User: The target is the sensor protein FixL from Planctomycetaceae.

Target sequence: MSYQSSEYLVENWNQEQLDLELSAPHQAVGDAVICVDRDGILVLWNPGAERLFGFSSQEAIGEPLDLIIPHAYRKPHWEGFHAAMRQNQTRLGTKVIRVPMLRKDKSQFRGALTVGIVRGENNRIERIGAMIREETENKGTQE

Starting minibinder: SSRIKELLRRFAAAGRATREQIDAFIRELRRLVPELSYAINYVDRALRKGVREGTIAEAAERLLSSSYVEYLAERAQ

Modelled complex:
Amino acid sequence: MSYQSSEYLVENWNQEQLDLELSAPHQAVGDAVICVDRDGILVLWNPGAERLFGFSSQEAIGEPLDLIIPHAYRKPHWEGFHAAMRQNQTRLGTKVIRVPMLRKDKSQFRGALTVGIVRGENNRIERIGAMIREETENKGTQE
Amino acid sequence: SSRIKELLRRFAAAGRATREQIDAFIRELRRLVPELSYAINYVDRALRKGVREGTIAEAAERLLSSSYVEYLAERAQ
Repeated sequence: MSYQSSEYLVENWNQEQLDLELSAPHQAVGDAVICVDRDGILVLWNPGAERLFGFSSQEAIGEPLDLIIPHAYRKPHWEGFHAAMRQNQTRLGTKVIRVPMLRKDKSQFRGALTVGIVRGENNRIERIGAMIREETENKGTQE
Repeated sequence: SSRIKELLRRFAAAGRATREQIDAFIRELRRLVPELSYAINYVDRALRKGVREGTIAEAAERLLSSSYVEYLAERAQ
């Protein structure tokens, strides 16, 4: 995949980290990076996402995020997402959010993520992305 | 029962749909639930892919389990 780093100017993410995740295919050992379009449909699924979630990019691209959201959390997720599209803003900033996530093998884990926003013409949000890692410390001691 | 889900079940059961049937279905969704364009766009994309690849039954079953179709069915009532 060939691209220009300025093509992905994302207001809430570290630009150097994003460039690394998108431009170093043989050294792509960093966090999972995903993006959805305005309809909530996946348009970016990097090698980190393939490793973390188990879906290939061919399986994920073109699908809504349902495939990584446990069923009980889908409605509140989509309500929040589409409210953000209507309001043309999120309130997350650079905040790390922690939510349950689902792998292809149906195992759950707690993901830690930050949200990135890509804006186009008229300052309208065109894509929302996430950099995601598995948070492992507290899951083994609670239940 | 929801007419939207019934039509999707018919697509899944038949395992085929014509492009004209899909166009008519999408047009009806846009008339009934215009405020959920994101969900309609997803249904449109999935069914067009199903026609193109010969996988309509799989596409319709996936749509029937999706949150987006649930929202369309709730709002069309």

Advisor: Every structure and effect on binding described here is a computed prediction, not a measurement.

User: What does Tyr68→Pro do to the binder?

Advisor: Tyr68→Pro is predicted to impair binding. From binder helix 5, the tyrosine rests against target Pro64 and Trp78 and hydrogen-bonds to target His82 and the backbone of target Asp39. With proline, no reliable bound arrangement emerges, probably because it lacks the aromatic ring and hydroxyl. The starting sequence remains the working design.

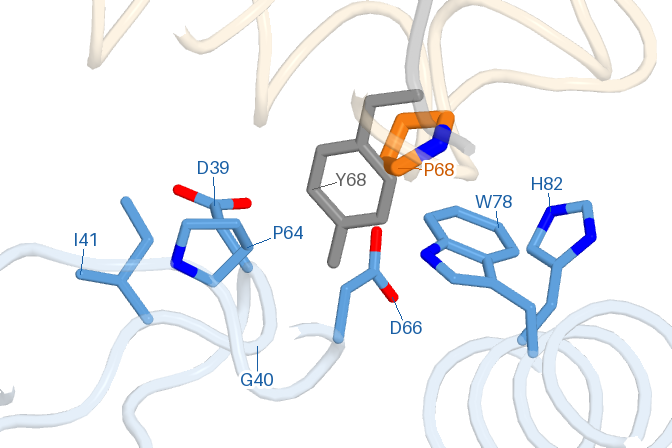
Tyr68→Pro, with the old side chain in gray, the new one in orange, and target residues including Asp39, Pro64, Trp78 and His82 in blue. Here and below, any dashes link polar atoms that lie close in one sampled model; only those that persist from model to model count as bonds in the text.

User: What about Gln21→Glu?

Advisor: Predicted affinity increases greatly with Gln21→Glu. The edit adds a negative charge to binder helix 2, but neither residue keeps a steady contact with the target, so the contacts do not explain the gain. This mutant becomes the working design.

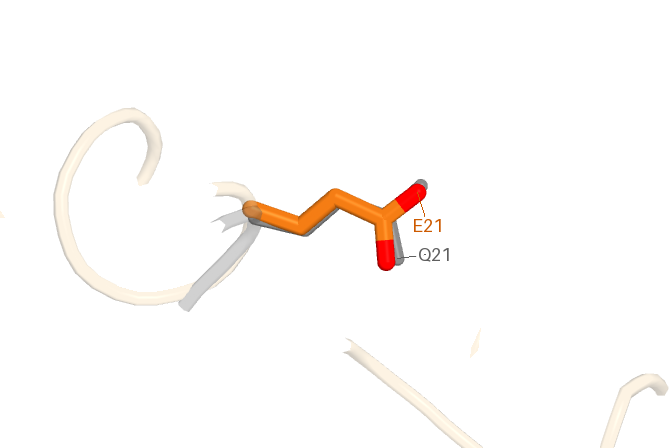
Gln21→Glu, with no target residue near enough to draw.

User: How does Ser67→Ala fare?

Advisor: Ser67→Ala is predicted to impair binding severely. In binder helix 5, the serine hydrogen-bonds to target Asp66 through both its backbone and its side chain. Alanine keeps the backbone but drops the hydroxyl, and the mutant cannot be placed with confidence, suggesting that the side-chain bond matters. Serine stays.

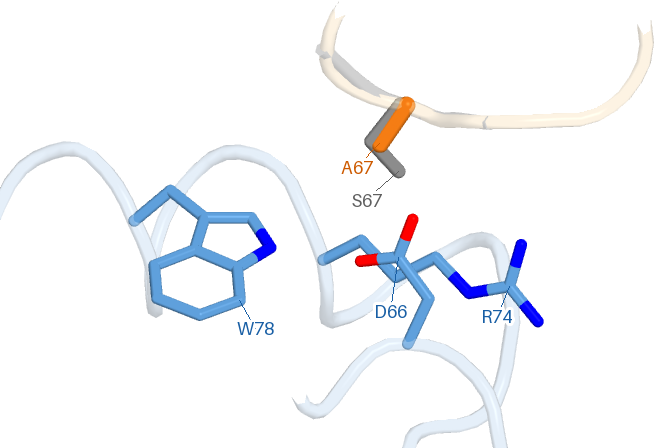
Ser67→Ala laid onto the earlier design's pose, beside target Asp66, Arg74 and Trp78.

User: And Ser66→Lys, next door?

Advisor: With Ser66→Lys, predicted affinity decreases sharply. Binder Ser66 lies in the loop before helix 5 and only grazes target Asp66. Lysine could in principle pair with that acid, yet the mutant has no well-defined docking position. So light a contact does not explain the loss, and the edit is dropped.

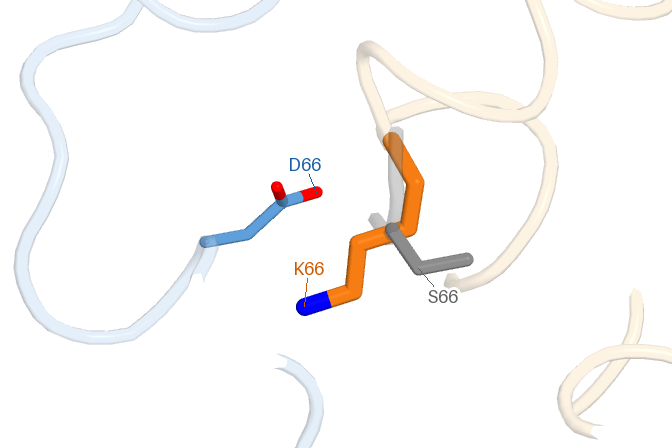
Binder Ser66→Lys beside target Asp66.

User: What happens with Ser67→Tyr?

Advisor: Ser67→Tyr brings a large decrease in predicted affinity. The serine's hydrogen bonds to target Asp66 give way to an uncertain binding mode. Tyrosine also has a hydroxyl, but at the far end of a bulky ring, probably too distant from the backbone to do the same job.

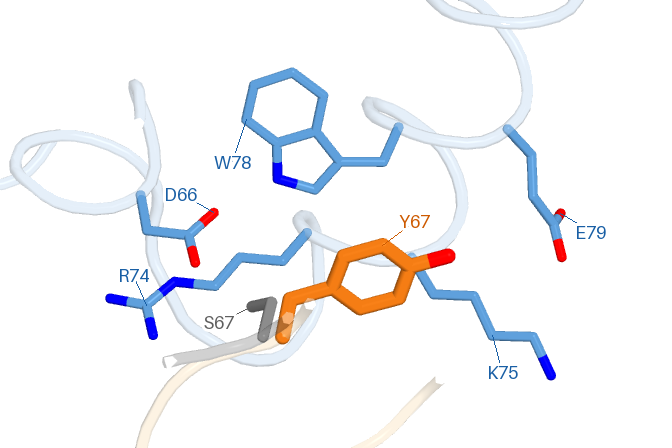
Ser67→Tyr among target Asp66, Arg74, Lys75, Trp78 and Glu79.

User: What does Ser66→Glu do?

Advisor: Ser66→Glu is predicted to impair binding strongly. Where the loop serine brushes target Asp66, glutamate leaves the binder without a dependable placement. Since lysine also fares badly, charge repulsion cannot be the whole story. The loop may need a small residue, and it keeps its serine.

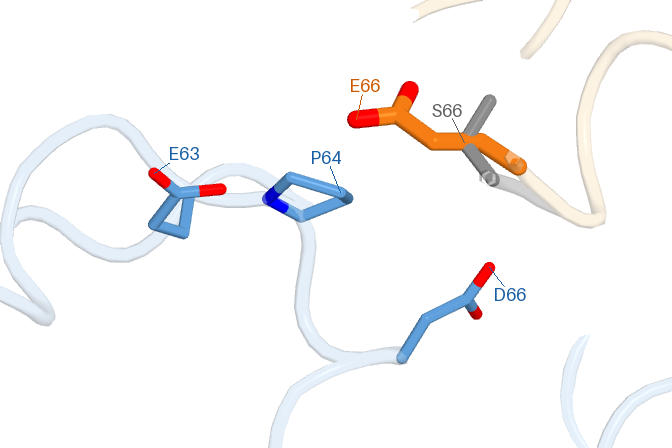
Binder Ser66→Glu near target Glu63, Pro64 and Asp66.

User: How about Leu7→Val?

Advisor: Leu7→Val is predicted to improve binding. It puts a smaller hydrophobic side chain in binder helix 1, where neither residue consistently touches the target, so any effect is presumably indirect. The working design now carries Val7 along with Glu21.

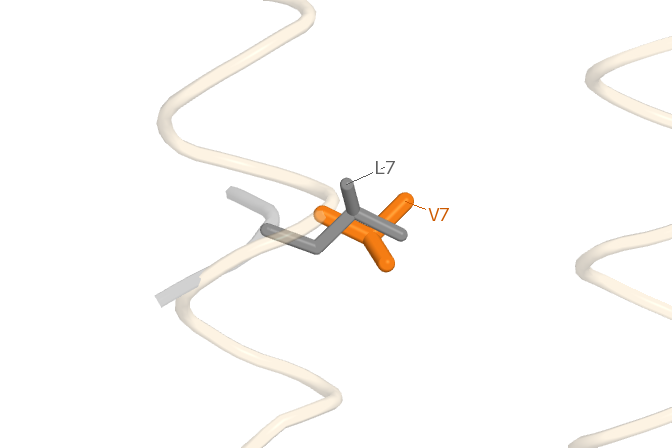
Leu7→Val, with no target residue close enough to show.

User: What is the effect of Arg45→Lys?

Advisor: Predicted affinity decreases steeply with Arg45→Lys. The arginine, in binder helix 3, forms a salt bridge with target Asp37 and lies against target Ile41. Lysine pairs with target Asp37 and Asp39 but loses the isoleucine contact. Positive charge alone seems insufficient, and arginine's longer reach and flat end may fit this surface better. Arginine is retained.

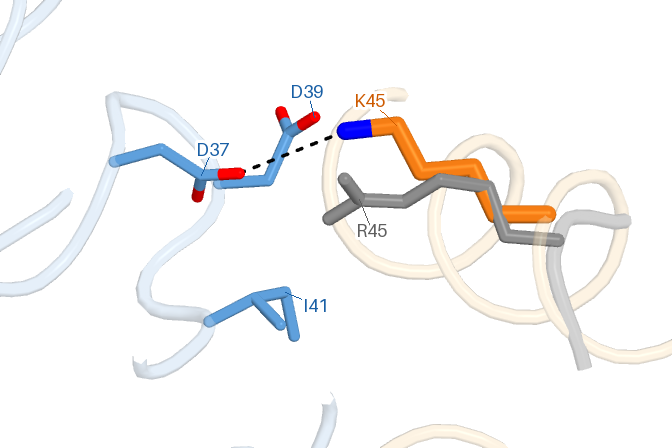
Arg45→Lys with target Asp37, Asp39 and Ile41.

User: And Ser67→Phe?

Advisor: Ser67→Phe is predicted to impair binding greatly. Phenylalanine cannot reproduce the serine's side-chain hydrogen bond to target Asp66, and no trustworthy complex is predicted. A large nonpolar ring is probably a poor neighbor for that carboxylate.

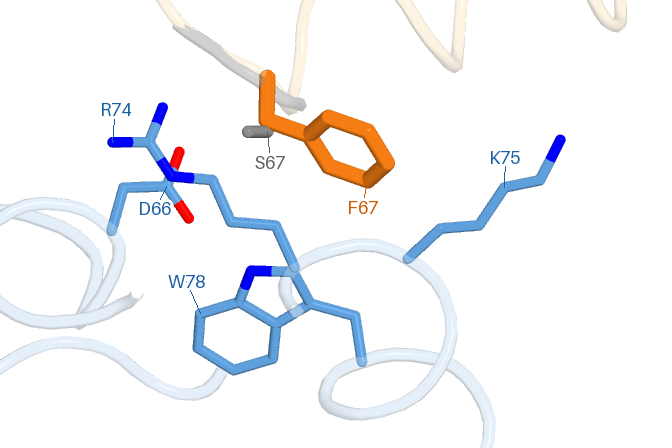
Ser67→Phe overlaid on the earlier design's pose, with target Asp66, Arg74, Lys75 and Trp78.

User: What comes of Ala60→Gly?

Advisor: Ala60→Gly increases predicted affinity. It removes a methyl group from binder helix 4, with no lasting target contact before or after. Glycine generally makes a helix more flexible, but the contacts offer no reason for the gain. Gly60 joins Val7 and Glu21 in the working design.

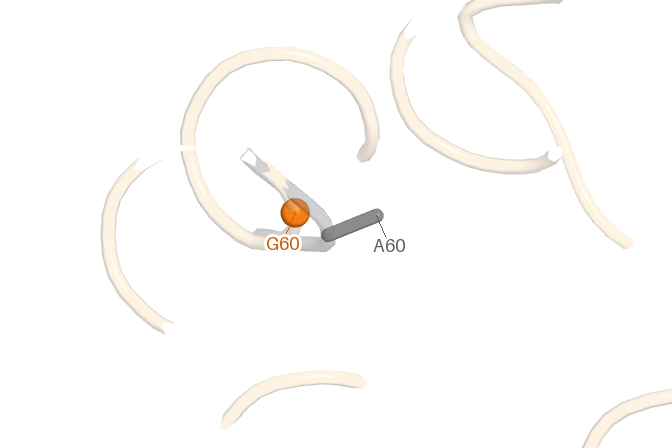
Ala60→Gly, with no target residue within drawing range.

User: How does the Tyr68→Leu mutant compare?

Advisor: Against the new working design, Tyr68→Leu sharply decreases predicted affinity. Leucine is hydrophobic, but it cannot make the tyrosine's hydrogen bonds to target His82 and the target Asp39 backbone, and it offers no flat ring to target Pro64 and Trp78. The mutant's position on the target is unresolved, suggesting that hydrophobicity is not enough.

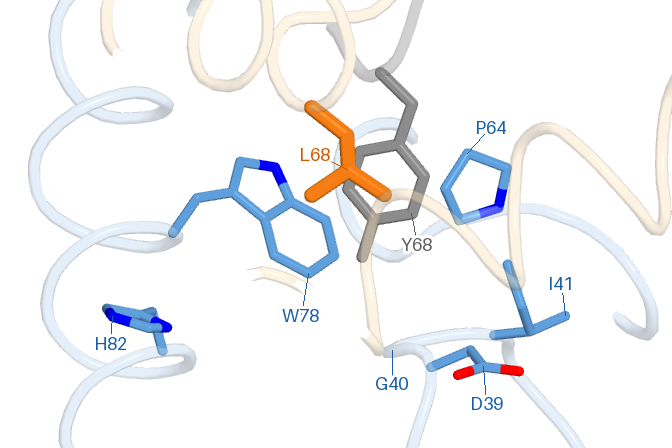
Tyr68→Leu with target residues including Asp39, Pro64, Trp78 and His82.

User: What about Tyr68→Thr?

Advisor: Tyr68→Thr is predicted to impair binding heavily, and no convincing bound structure results. Threonine has a hydroxyl, but is probably too short to carry it to target Asp39 and His82 or to fill the ring's place against target Pro64 and Trp78.

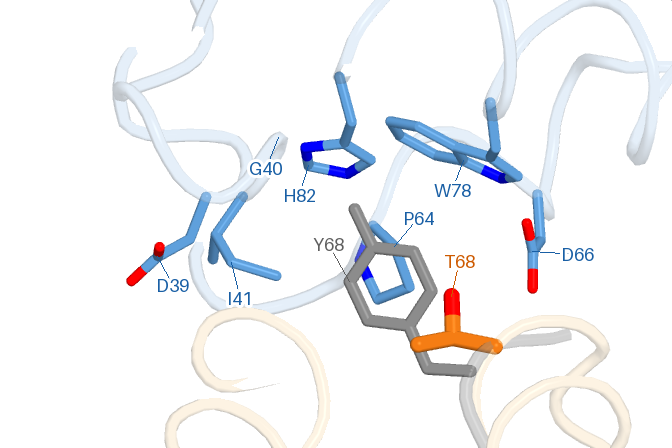
Tyr68→Thr laid onto the earlier design's pose, near target Asp39, Pro64, Trp78 and His82.

User: What does Ser67→Arg do?

Advisor: A large decrease in predicted affinity follows Ser67→Arg. Although arginine could in principle replace the serine's hydrogen bonds to target Asp66 with a salt bridge, the mutant does not dock reliably. Its long side chain may not fit where serine makes a close approach.

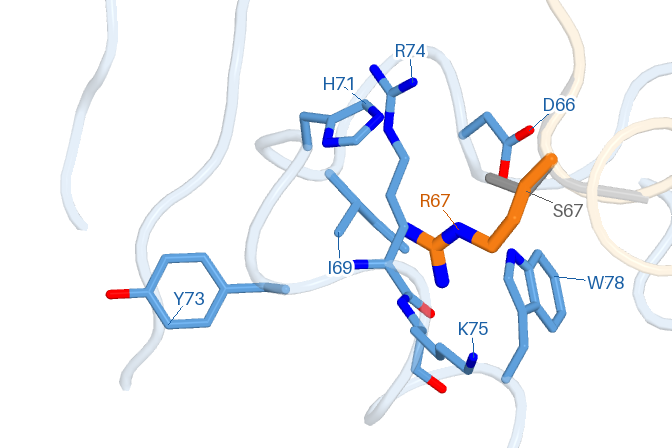
Ser67→Arg superimposed on the earlier design's pose, with target residues including Asp66, His71, Arg74, Lys75 and Trp78.

User: And Arg45→Gln?

Advisor: Arg45→Gln is predicted to impair binding severely. Neutral, shorter glutamine cannot form the arginine's salt bridge with target Asp37, and the complex is too uncertain to say whether contact with target Ile41 survives. Together with the lysine mutant, this suggests that both charge and shape count.

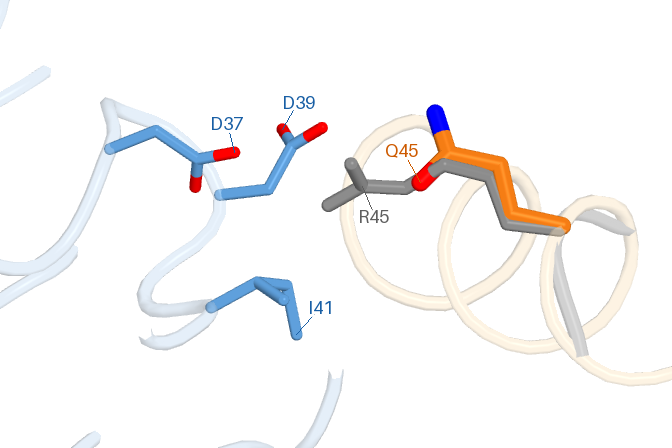
Arg45→Gln set on the earlier design's pose, beside target Asp37, Asp39 and Ile41.

User: How does Tyr38→Phe turn out?

Advisor: Predicted affinity decreases greatly with Tyr38→Phe. In binder helix 3, either ring sits against target Asp39 and His82, so the contacts leave the loss unexplained. The hydroxyl is the only chemical difference and may suit these polar neighbors. The working design keeps tyrosine.

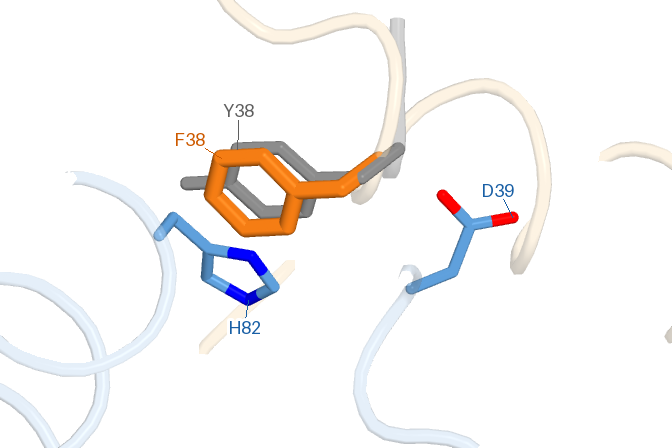
Tyr38→Phe next to target Asp39 and His82.

User: What happens with Tyr42→Trp?

Advisor: Tyr42→Trp is predicted to impair binding strongly. This tyrosine in binder helix 3 leans on target Ile41 and Pro64 and hydrogen-bonds to target Glu63. Tryptophan keeps the packing but bonds to the backbone of target Gly62 instead. That may be a poor trade for a charged partner, or the larger ring may fit less well. The edit is not kept.

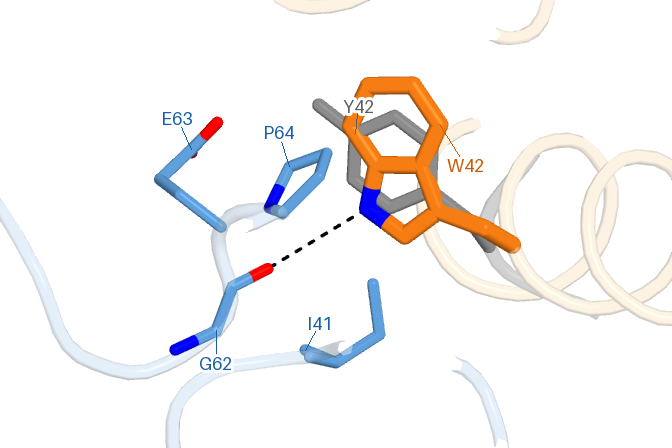
Tyr42→Trp with target Ile41, Gly62, Glu63 and Pro64.

User: What about Tyr68→Met?

Advisor: Tyr68→Met decreases predicted affinity by a wide margin, leaving no clear binding mode. Flexible methionine lacks both the ring that meets target Pro64 and Trp78 and the hydroxyl that reaches target Asp39 and His82. As with proline, leucine and threonine, the likely problem is losing that combination.

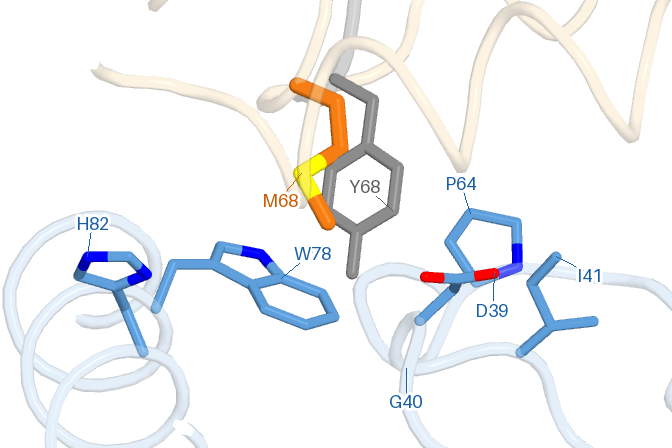
Tyr68→Met among target residues including Asp39, Pro64, Trp78 and His82.

User: How does Ser67→Asp fare?

Advisor: Ser67→Asp is predicted to impair binding greatly. Aspartate gains a salt bridge with target Arg74, but puts a negative charge close to target Asp66, the serine's hydrogen-bond partner. Farther along, target Lys75 loses its packing with binder Tyr71 and its salt bridge with binder Glu74. Repulsion may shift helix 5, and like the other replacements here, aspartate lacks serine's compact hydrogen-bond donor. Serine remains.

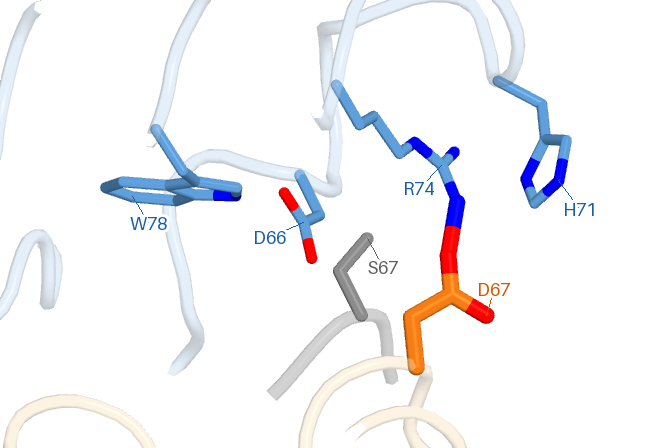
Ser67→Asp with target Asp66, His71, Arg74 and Trp78.

User: Which design is best overall, and what does this target want from a binder?

Advisor: The best design combines Leu7→Val, Gln21→Glu and Ala60→Gly. Its interface is confidently modelled, and its predicted affinity is far above that of the start.

Its sequence is: SSRIKEVLRRFAAAGRATREEIDAFIRELRRLVPELSYAINYVDRALRKGVREGTIAEAGERLLSSSYVEYLAERAQ

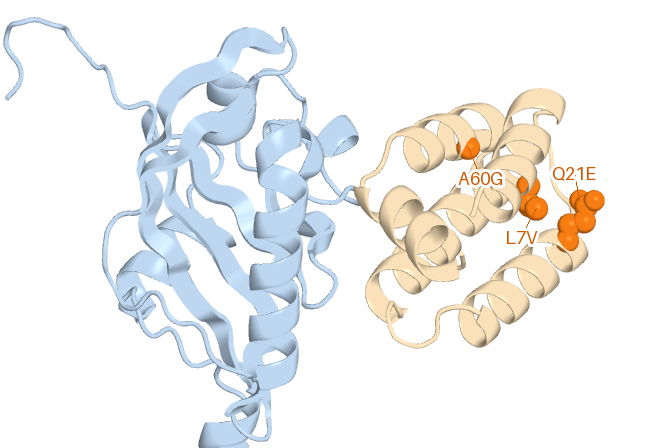
The whole final complex, with the target in pale blue, the binder in pale orange and the side chains that differ from the start as orange spheres.

The predictions favor an interface carried mainly by binder helices 3 and 5. In helix 5, they favor a small serine at 67 to hydrogen-bond with target Asp66, and tyrosine at 68 to pack against target Pro64 and Trp78 while bonding to target Asp39 and His82. In helix 3, they favor tyrosine at 38 against target Asp39 and His82, tyrosine at 42 spanning target Ile41, Glu63 and Pro64, and arginine at 45 meeting target Asp37 and Ile41.

Other modelled contacts are untested by edits: binder Asn41 hydrogen-bonds to target Asp39, binder Arg62 pairs with target Glu63, binder Tyr71 rests on target Lys75 and Trp78, and binder Glu74 pairs with target Lys75.

The predictions disfavor removing the hydroxyl at binder position 38, enlarging the ring at 42, shortening the arginine at 45, placing a long charged residue at 66, or replacing Ser67 or Tyr68. Even conservative swaps at the interface can be costly. The favored binder keeps those side chains and carries Val7, Glu21 and Gly60, whose predicted benefits come without steady contact with the target.